A histidine on a helix, with a methionine one turn away and a strand running alongside, marked the site on our target, a BolA family transcriptional regulator from Pseudomonadota. The binder was an antibody Fv. Every structure and outcome here was a computational prediction, not a measurement, and experiments might tell a different story.

The target sequence: MNIAQFLKDKFPDAEISADGADCSTRLLIVSSHFEGLPTLARHRLVMSSLKEQFQSGEVHALSLETKTPSEIS

The starting Fv: VH: EVQLLESGGGLVQPGGSLRLSCAASGFTFSNFHMAWVRQAPGKGLEWVSRIFAFIDVTHYADSVKGRFTISRDNSKNTLYLQMNSLRAEDTAVYYCAGEELERIGGGLQYEDEGYQHWGQGTLVTVSS VL: DIQMTQSPSSLSASVGDRVTITCRASQSISSYLAWYQQKPGKAPKLLIYKASTLQTGVPSRFSGSGSGTEFSLTISGLQPDDFATYYCQQTSSSPWTFGQGTKVEIK

Predicted complex (target, then binder):
């Protein structure tokens, strides 16, 4: 599956950079939805949106980095 | 230092129930995928169940589906296995096992690498 | 379910020998394979993950190779401490099945 497109549909305001293949994906996600959240809470939001894909094994591995727009400027 | 300590094993009759606990210390428990692996006397390892870090995702071996329930309480750093409708073939040492998520640069890696940490096991004997 | 078949079931070797244990998956698991060592009365210990990556603290005489359906664990220069049973485990998909084990006996 295309994890970046799936997440873009779930988080349309997010800026998502993806690298990798074969159900193993490295993501950088930039979103204002992460403001005020510590890193693990941001990761929980992203992983929760992929819950069914982790359950089925469609997503096997994920490397995740999360930023707010202010953290990248 | 990571430590996992299982408890709650014992002798139980067929059809009975037990609840196993695994107390964790020396690490941030909520960052670990946790699992139960069992070993019947004189036999090999059998994966039983797994619960993900962060999300409510659980998996079970077919041999225990519908009878066993894995759960965790991150506030108590404890993993559980509720075992119902026990059968003689459930007789085994039950190990608690944990998979630490790997940090890569500014991110965190969520992938299945294997269990780096194991308890010493608790024996469950199911016999009349 | 992905079935994992180890060979041999047991072997005997002398200190200093090179031994190789193989593990075959019933379908491709890419490189998602782990190797464990278990000594009698003890919990398993992770040796290798992702087929070839050595776990921290494991001696360099242990090495892993393979991808797809065929994998091997090699011990170069067998030591007395290596007397144990070795298990492979596929880590690709649920259920995360183990091989049946290989017992290594030191002559």
């Amino acid at each position: 599956m295309n994890i970046a497109q799936f997440l873009k549909d779930k988080f349309p305001d997010a800026e998502i950079s993806a690298d990798g293949a074969d159900c193993s994906t490295r993501l950088l996600i930039v979103s204002s939805h992460f403001e005020g959240l510590p890193t693990l809470a941001r990761h929980r939001l992203v992983m929760s949106s992929l819950k069914e894909q982790f359950q089925s094994g469609e997503v096997h591995a994920l490397s995740l980095e999360t930023k707010t727009p202010s953290e990248i400027s | 230092e990571v430590q996992l300590l299982e408890s709650g094993g014992g002798l139980v009759q067929p059809g009975g129930s037990l609840r196993l606990s695994c107390a964790a210390s020396g690490f941030t428990f909520s960052n670990f995928h946790m699992a139960w692996v069992r070993q019947a006397p004189g036999k090999g390892l059998e994966w039983v169940s797994r619960i993900f870090a962060f999300i409510d995702v659980t998996h079970y071996a077919d041999s225990v589906k519908g009878r066993f329930t894995i759960s965790r309480d991150n506030s108590k750093n404890t993993l559980y296995l509720q075992m119902n409708s026990l059968r003689a073939e459930d007789t085994a040492v039950y190990y608690c096992a944990g998979e630490e998520l790997e940090r890569i640069g500014g991110g965190l890696q969520y992938e299945d690498e294997g269990y780096q940490h194991w308890g010493q096991g608790t024996l469950v004997t199911v016999s009349s | 379910d992905i079935q994992m078949t180890q060979s041999p079931s047991s072997l005997s070797a002398s200190v200093g020998d090179r031994v190789t244990i193989t593990c075959r998956a019933s379908q491709s698991i890419s490189s998602y394979l782990a190797w464990y060592q278990q000594k009698p009365g003890k919990a398993p210990k992770l040796l290798i993950y992702k087929a070839s990556t050595l776990q921290t603290g494991v001696p360099s005489r242990f090495s892993g190779s393979g991808s797809g359906t065929e994998f091997s664990l090699t011990i170069s220069g067998l030591q007395p401490d290596d007397f144990a049973t070795y298990y492979c485990q596929q880590t690709s998909s649920s259920p995360w099945t183990f091989g049946q084990g290989t017992k290594v006996e030191i002559k």

Numbering runs sequentially along each chain, and binder residues are marked VH or VL. At the outset, CDR-H2 lay against the target's helical surface, CDR-H3 paired with its strand while reaching the histidine, H43, and VL met its loop at H60. Each step was compared with the working design, the best up to that point.

## Step 1: VH I104M and G106R

We began in CDR-H3, where VH I104 had no stable contact and VH G106 only grazed target E65. With I104M and G106R, the binder likely ranked alongside the starting design, which stayed. The methionine found no steady partner and the arginine merely brushed target L64. VH H59 gained a hydrogen bond and VH Y110 lost one, perhaps an even trade.

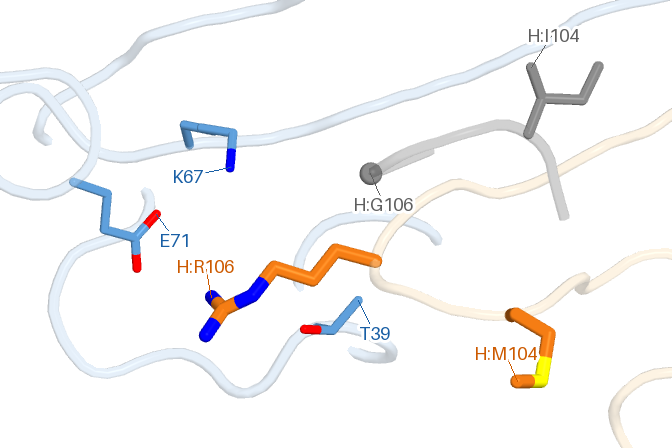
VH G106R and I104M near target T39, K67 and E71, the old binder overlaid on the new pose, with old side chains gray, new ones orange and target residues blue. Dashes in these pictures mark polar contacts in a single prediction; the description keeps to bonds found in a majority of the models.

## Step 2: VH F54L

VH F54, in CDR-H2, rested against target L40. Carrying F54L, the binder was predicted to bind far better, and this became the working design. The leucine packed against target H43, VH N31 took over the L40 contact, and VH Q109 engaged target S63, although VH I55 let go of target F54. A smaller, non-aromatic side chain probably let both loops settle more closely.

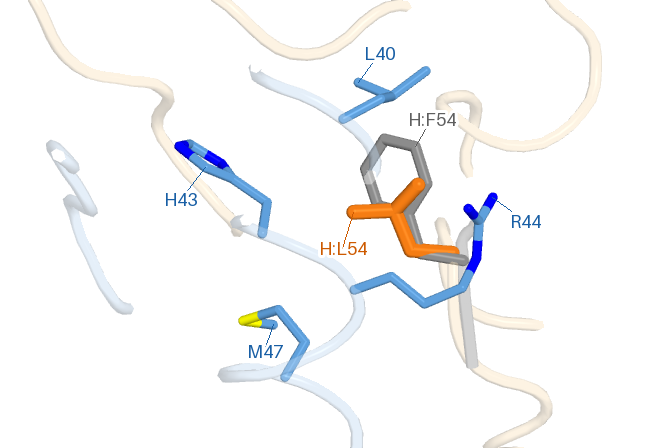
VH F54L beside target L40, H43, R44 and M47.

## Step 3: VH F52R and G107N

VH F52 lay against target F54, while VH G107 skimmed target L64 and E65. With F52R and G107N in place, the binder was predicted to fall far short of the working design, and both were dropped. No reliable pose emerged. Putting a charge against a phenyl ring may have been costly, but the asparagine could also have been responsible.

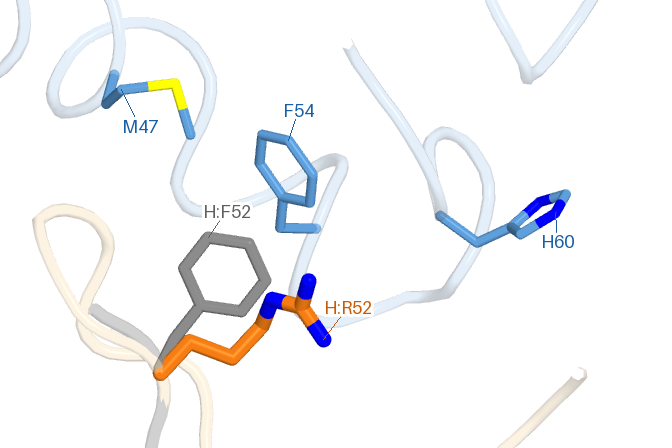
VH F52R, laid onto the earlier pose, near target M47, F54 and H60.

## Step 4: VH I55V

VH I55 nestled against target M47 and K51. When I55V was evaluated, the computed call was strongly unfavorable, so isoleucine stayed. The model could no longer place the binder with confidence. Valine is just one carbon smaller, which suggests that the full reach of isoleucine mattered.

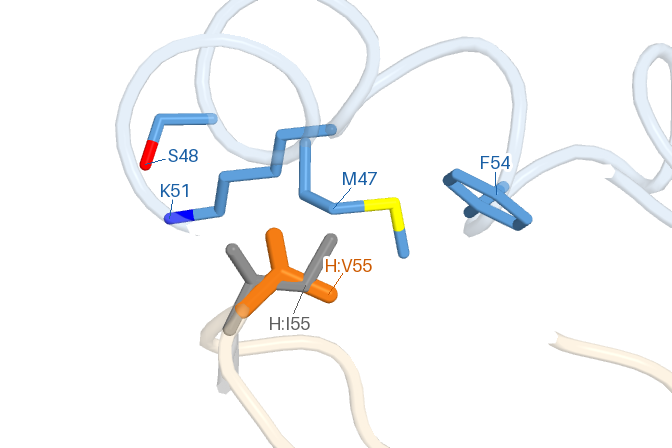
VH I55V among target M47, S48, K51 and F54.

## Step 5: VH L108I

VH L108 leaned on target H43 and hydrogen-bonded to target L64, backbone to backbone. With L108I, the binder likely ranked above the working design, and the mutation was kept. The contacts were unchanged, so they don't explain the gain. Isoleucine branches close to the backbone and favors extended conformations, which may have steadied the strand pairing.

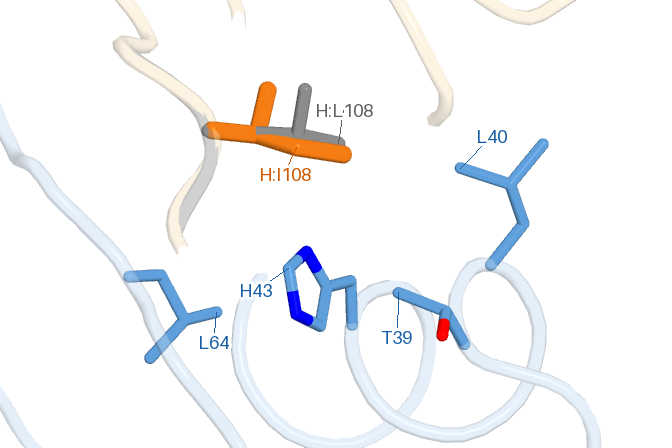
VH L108I near target T39, L40, H43 and L64.

## Step 6: VH Q109S

Next door, VH Q109 touched target S63 and formed a hydrogen bond with it. Carrying Q109S, the binder was expected to bind much like the working design, which we retained. Serine only brushed target L62 and S63, so the glutamine's bond was apparently dispensable.

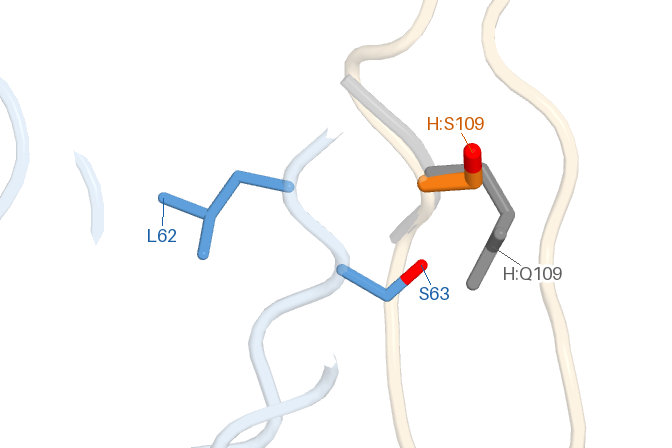
VH Q109S opposite target L62 and S63.

## Step 7: VL S92T

Over in CDR-L3, VL S92 had only a glancing contact with target H60. With S92T in place, the modelled binder appeared to match the working design, so serine remained. Threonine's backbone hydrogen-bonded to H60, but at the rim of the site that seemed to add little.

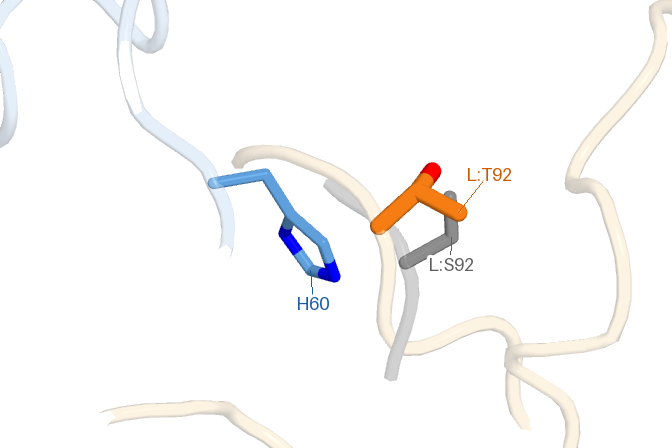
VL S92T beside target H60.

## Step 8: VH L54W and VL S92T

By now VH L54 sat against target L40, H43 and R44, and VL S92 still grazed target H60. For L54W together with S92T, the predicted verdict was strongly unfavorable, and neither was kept. There was no trustworthy pose. Since S92T alone had been neutral, tryptophan was the likely cause, presumably too bulky for a spot where leucine had already outdone phenylalanine.

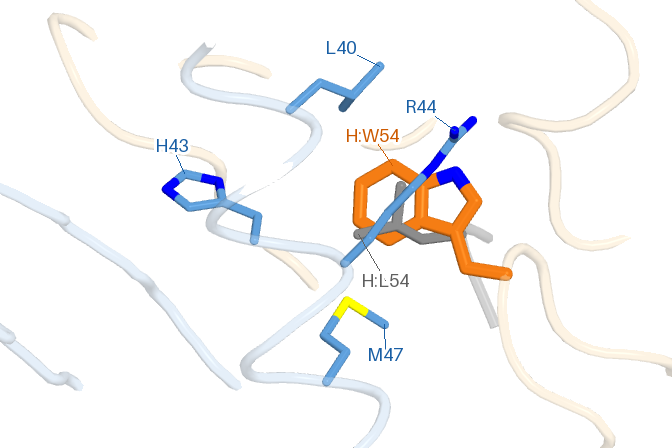
VH L54W with target L40, H43, R44 and M47.

## Step 9: VH I55F and Y110R

VH I55 lay on target M47 and K51. VH Y110 covered target H43, M47 and L64, hydrogen-bonding to H43 and, through its backbone, to target L62. With I55F and Y110R, the binder likely ranked far below the working design, and the pair was discarded. Its placement became uncertain. Phenylalanine may have crowded the helix, or arginine may have suited the largely nonpolar patch poorly; we could not separate the two.

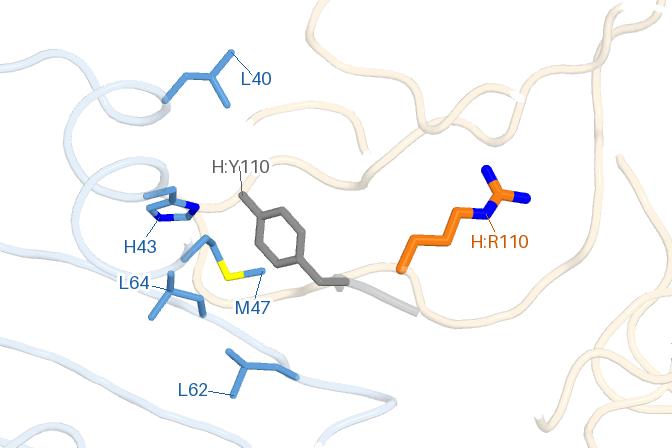
VH Y110R, laid onto the earlier pose, near target H43, M47, L62 and L64.

## Step 10: VH F52W and G107A

VH F52 now touched target M47 and F54, and VH G107 still skimmed target L64 and E65. Carrying F52W and G107A, the binder was predicted to bind better, and both entered the working design. Tryptophan packed on target F54 and alanine on E65, while VH N31 left target L40 and VH V57 left target K51. A broader ring or a stiffer loop could each have helped, though neither mutation was tried alone.

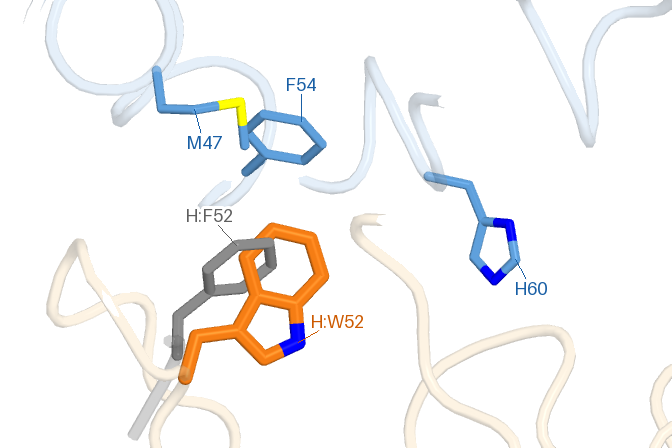
VH F52W near target M47, F54 and H60.

## Step 11: VH A107K and Q109M

VH A107 rested on target E65, and VH Q109 was bonded to target S63. With A107K and Q109M in place, the binder was predicted to underperform the working design, so both were set aside. Lysine formed no salt bridge with E65 and only grazed the strand, while methionine touched S63 without a hydrogen bond. Serine had given up that bond harmlessly, which hints at the lysine without proving it.

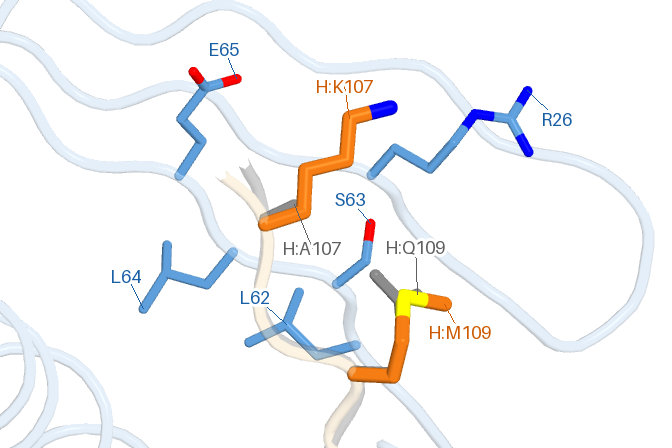
VH A107K and Q109M near target R26, S63, L64 and E65.

## Step 12: VL T91I and S92P

VL T91 brushed target H60, and the backbone of VL S92 had by now formed a hydrogen bond to it. The modelled effect of T91I with S92P on binding was unfavorable, and we kept neither. Isoleucine made no lasting contact, and proline lost the bond. Proline restricts the backbone and lacks an amide hydrogen, though either mutation might have disturbed the loop.

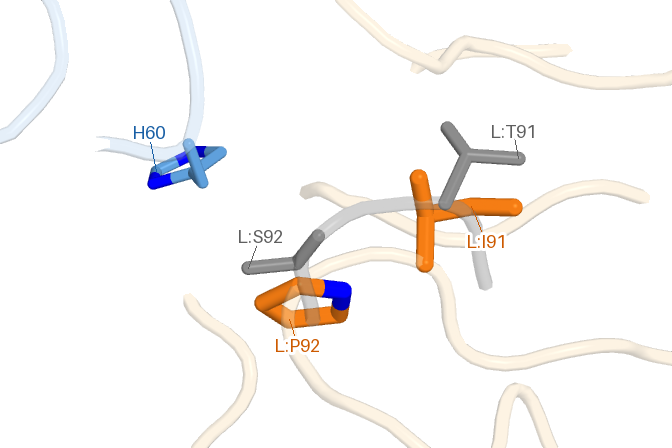
VL S92P and T91I beside target H60.

## Step 13: VH H59E

VH H59 lay against target Q55 and hydrogen-bonded to its backbone. With H59E, the binder likely ranked below the working design, so histidine stayed. Glutamate still touched Q55 but lost the bond, plausibly because a carboxylate cannot donate one to a carbonyl. VH L54 also slipped off target H43, R44 and M47, and new contacts elsewhere apparently did not compensate.

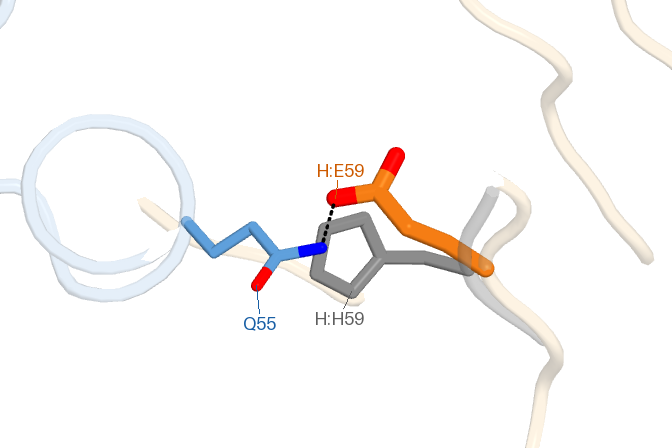
VH H59E at target Q55, with the old binder overlaid on the new pose.

## Step 14: VH I108H

VH I108 packed against target H43 and paired with the backbone of target L64. Carrying I108H, the binder was expected to bind worse, and the mutation was dropped. Histidine preserved those contacts and even reached target L40, but VH A107 came away from target E65. A polar ring probably fitted less well than either aliphatic residue.

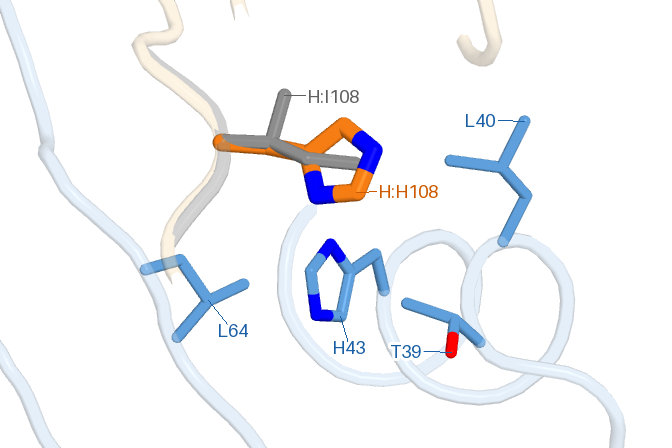
VH I108H near target T39, L40, H43 and L64.

## Step 15: VL S93H

VL S93 made only passing contact with target H60. With S93H in place, the modelled binder appeared to equal the working design, which stood. Histidine found no stable partner, suggesting that this side chain lay outside the useful interface.

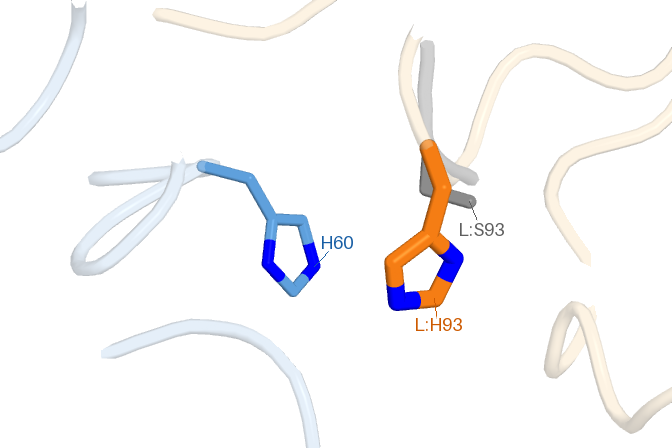
VL S93H near target H60.

## Step 16: VH T58S and G106H

VH T58 used its backbone to hydrogen-bond to target Q55, while VH G106 grazed target L64 and E65. Evaluated together, T58S and G106H were predicted to be unfavorable for binding and were not adopted. Serine kept the bond and histidine packed on E65, so the contacts offered no explanation.

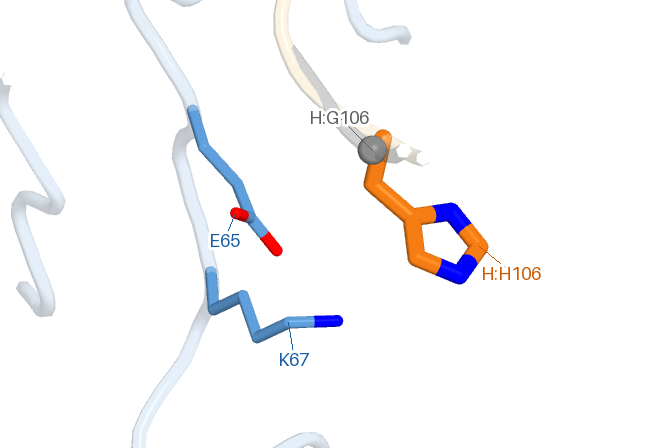
VH G106H near target E65 and K67.

## What the target asked for

The best design overall came from step 10 and carried VH F52W, F54L, G107A and L108I. It had a confidently modelled interface and was predicted to bind far better than the start.

Its sequence: VH: EVQLLESGGGLVQPGGSLRLSCAASGFTFSNFHMAWVRQAPGKGLEWVSRIWALIDVTHYADSVKGRFTISRDNSKNTLYLQMNSLRAEDTAVYYCAGEELERIGGAIQYEDEGYQHWGQGTLVTVSS VL: DIQMTQSPSSLSASVGDRVTITCRASQSISSYLAWYQQKPGKAPKLLIYKASTLQTGVPSRFSGSGSGTEFSLTISGLQPDDFATYYCQQTSSSPWTFGQGTKVEIK

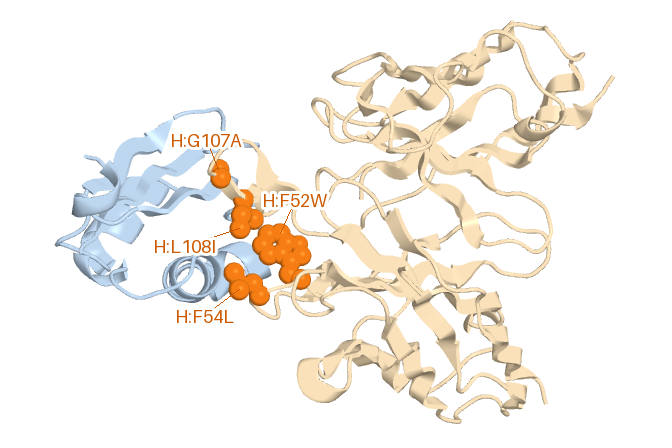
The final complex, with the target pale blue, the binder pale orange and the changed side chains as orange spheres.

On the helical surface, the predictions favored closely sized hydrophobic side chains: leucine at VH 54 against target L40, H43, R44 and M47, isoleucine at VH 55 against target M47 and K51, and an aromatic ring at VH 52 against target F54. Histidine at VH 59 supplied a hydrogen bond to target Q55.

Along the strand, they favored backbone pairing with target L62 and L64, with isoleucine at VH 108 and tyrosine at VH 110 both resting on target H43. Alanine at VH 107 belonged to the best combination, while VH 109 and VL 92 and 93 tolerated some change.

They argued against large rings at VH 54, valine at VH 55, glutamate at VH 59 and histidine at VH 108. Arginine at VH 52 or 110, lysine at VH 107 and proline at VL 92 also looked risky, though each was tried only alongside another mutation.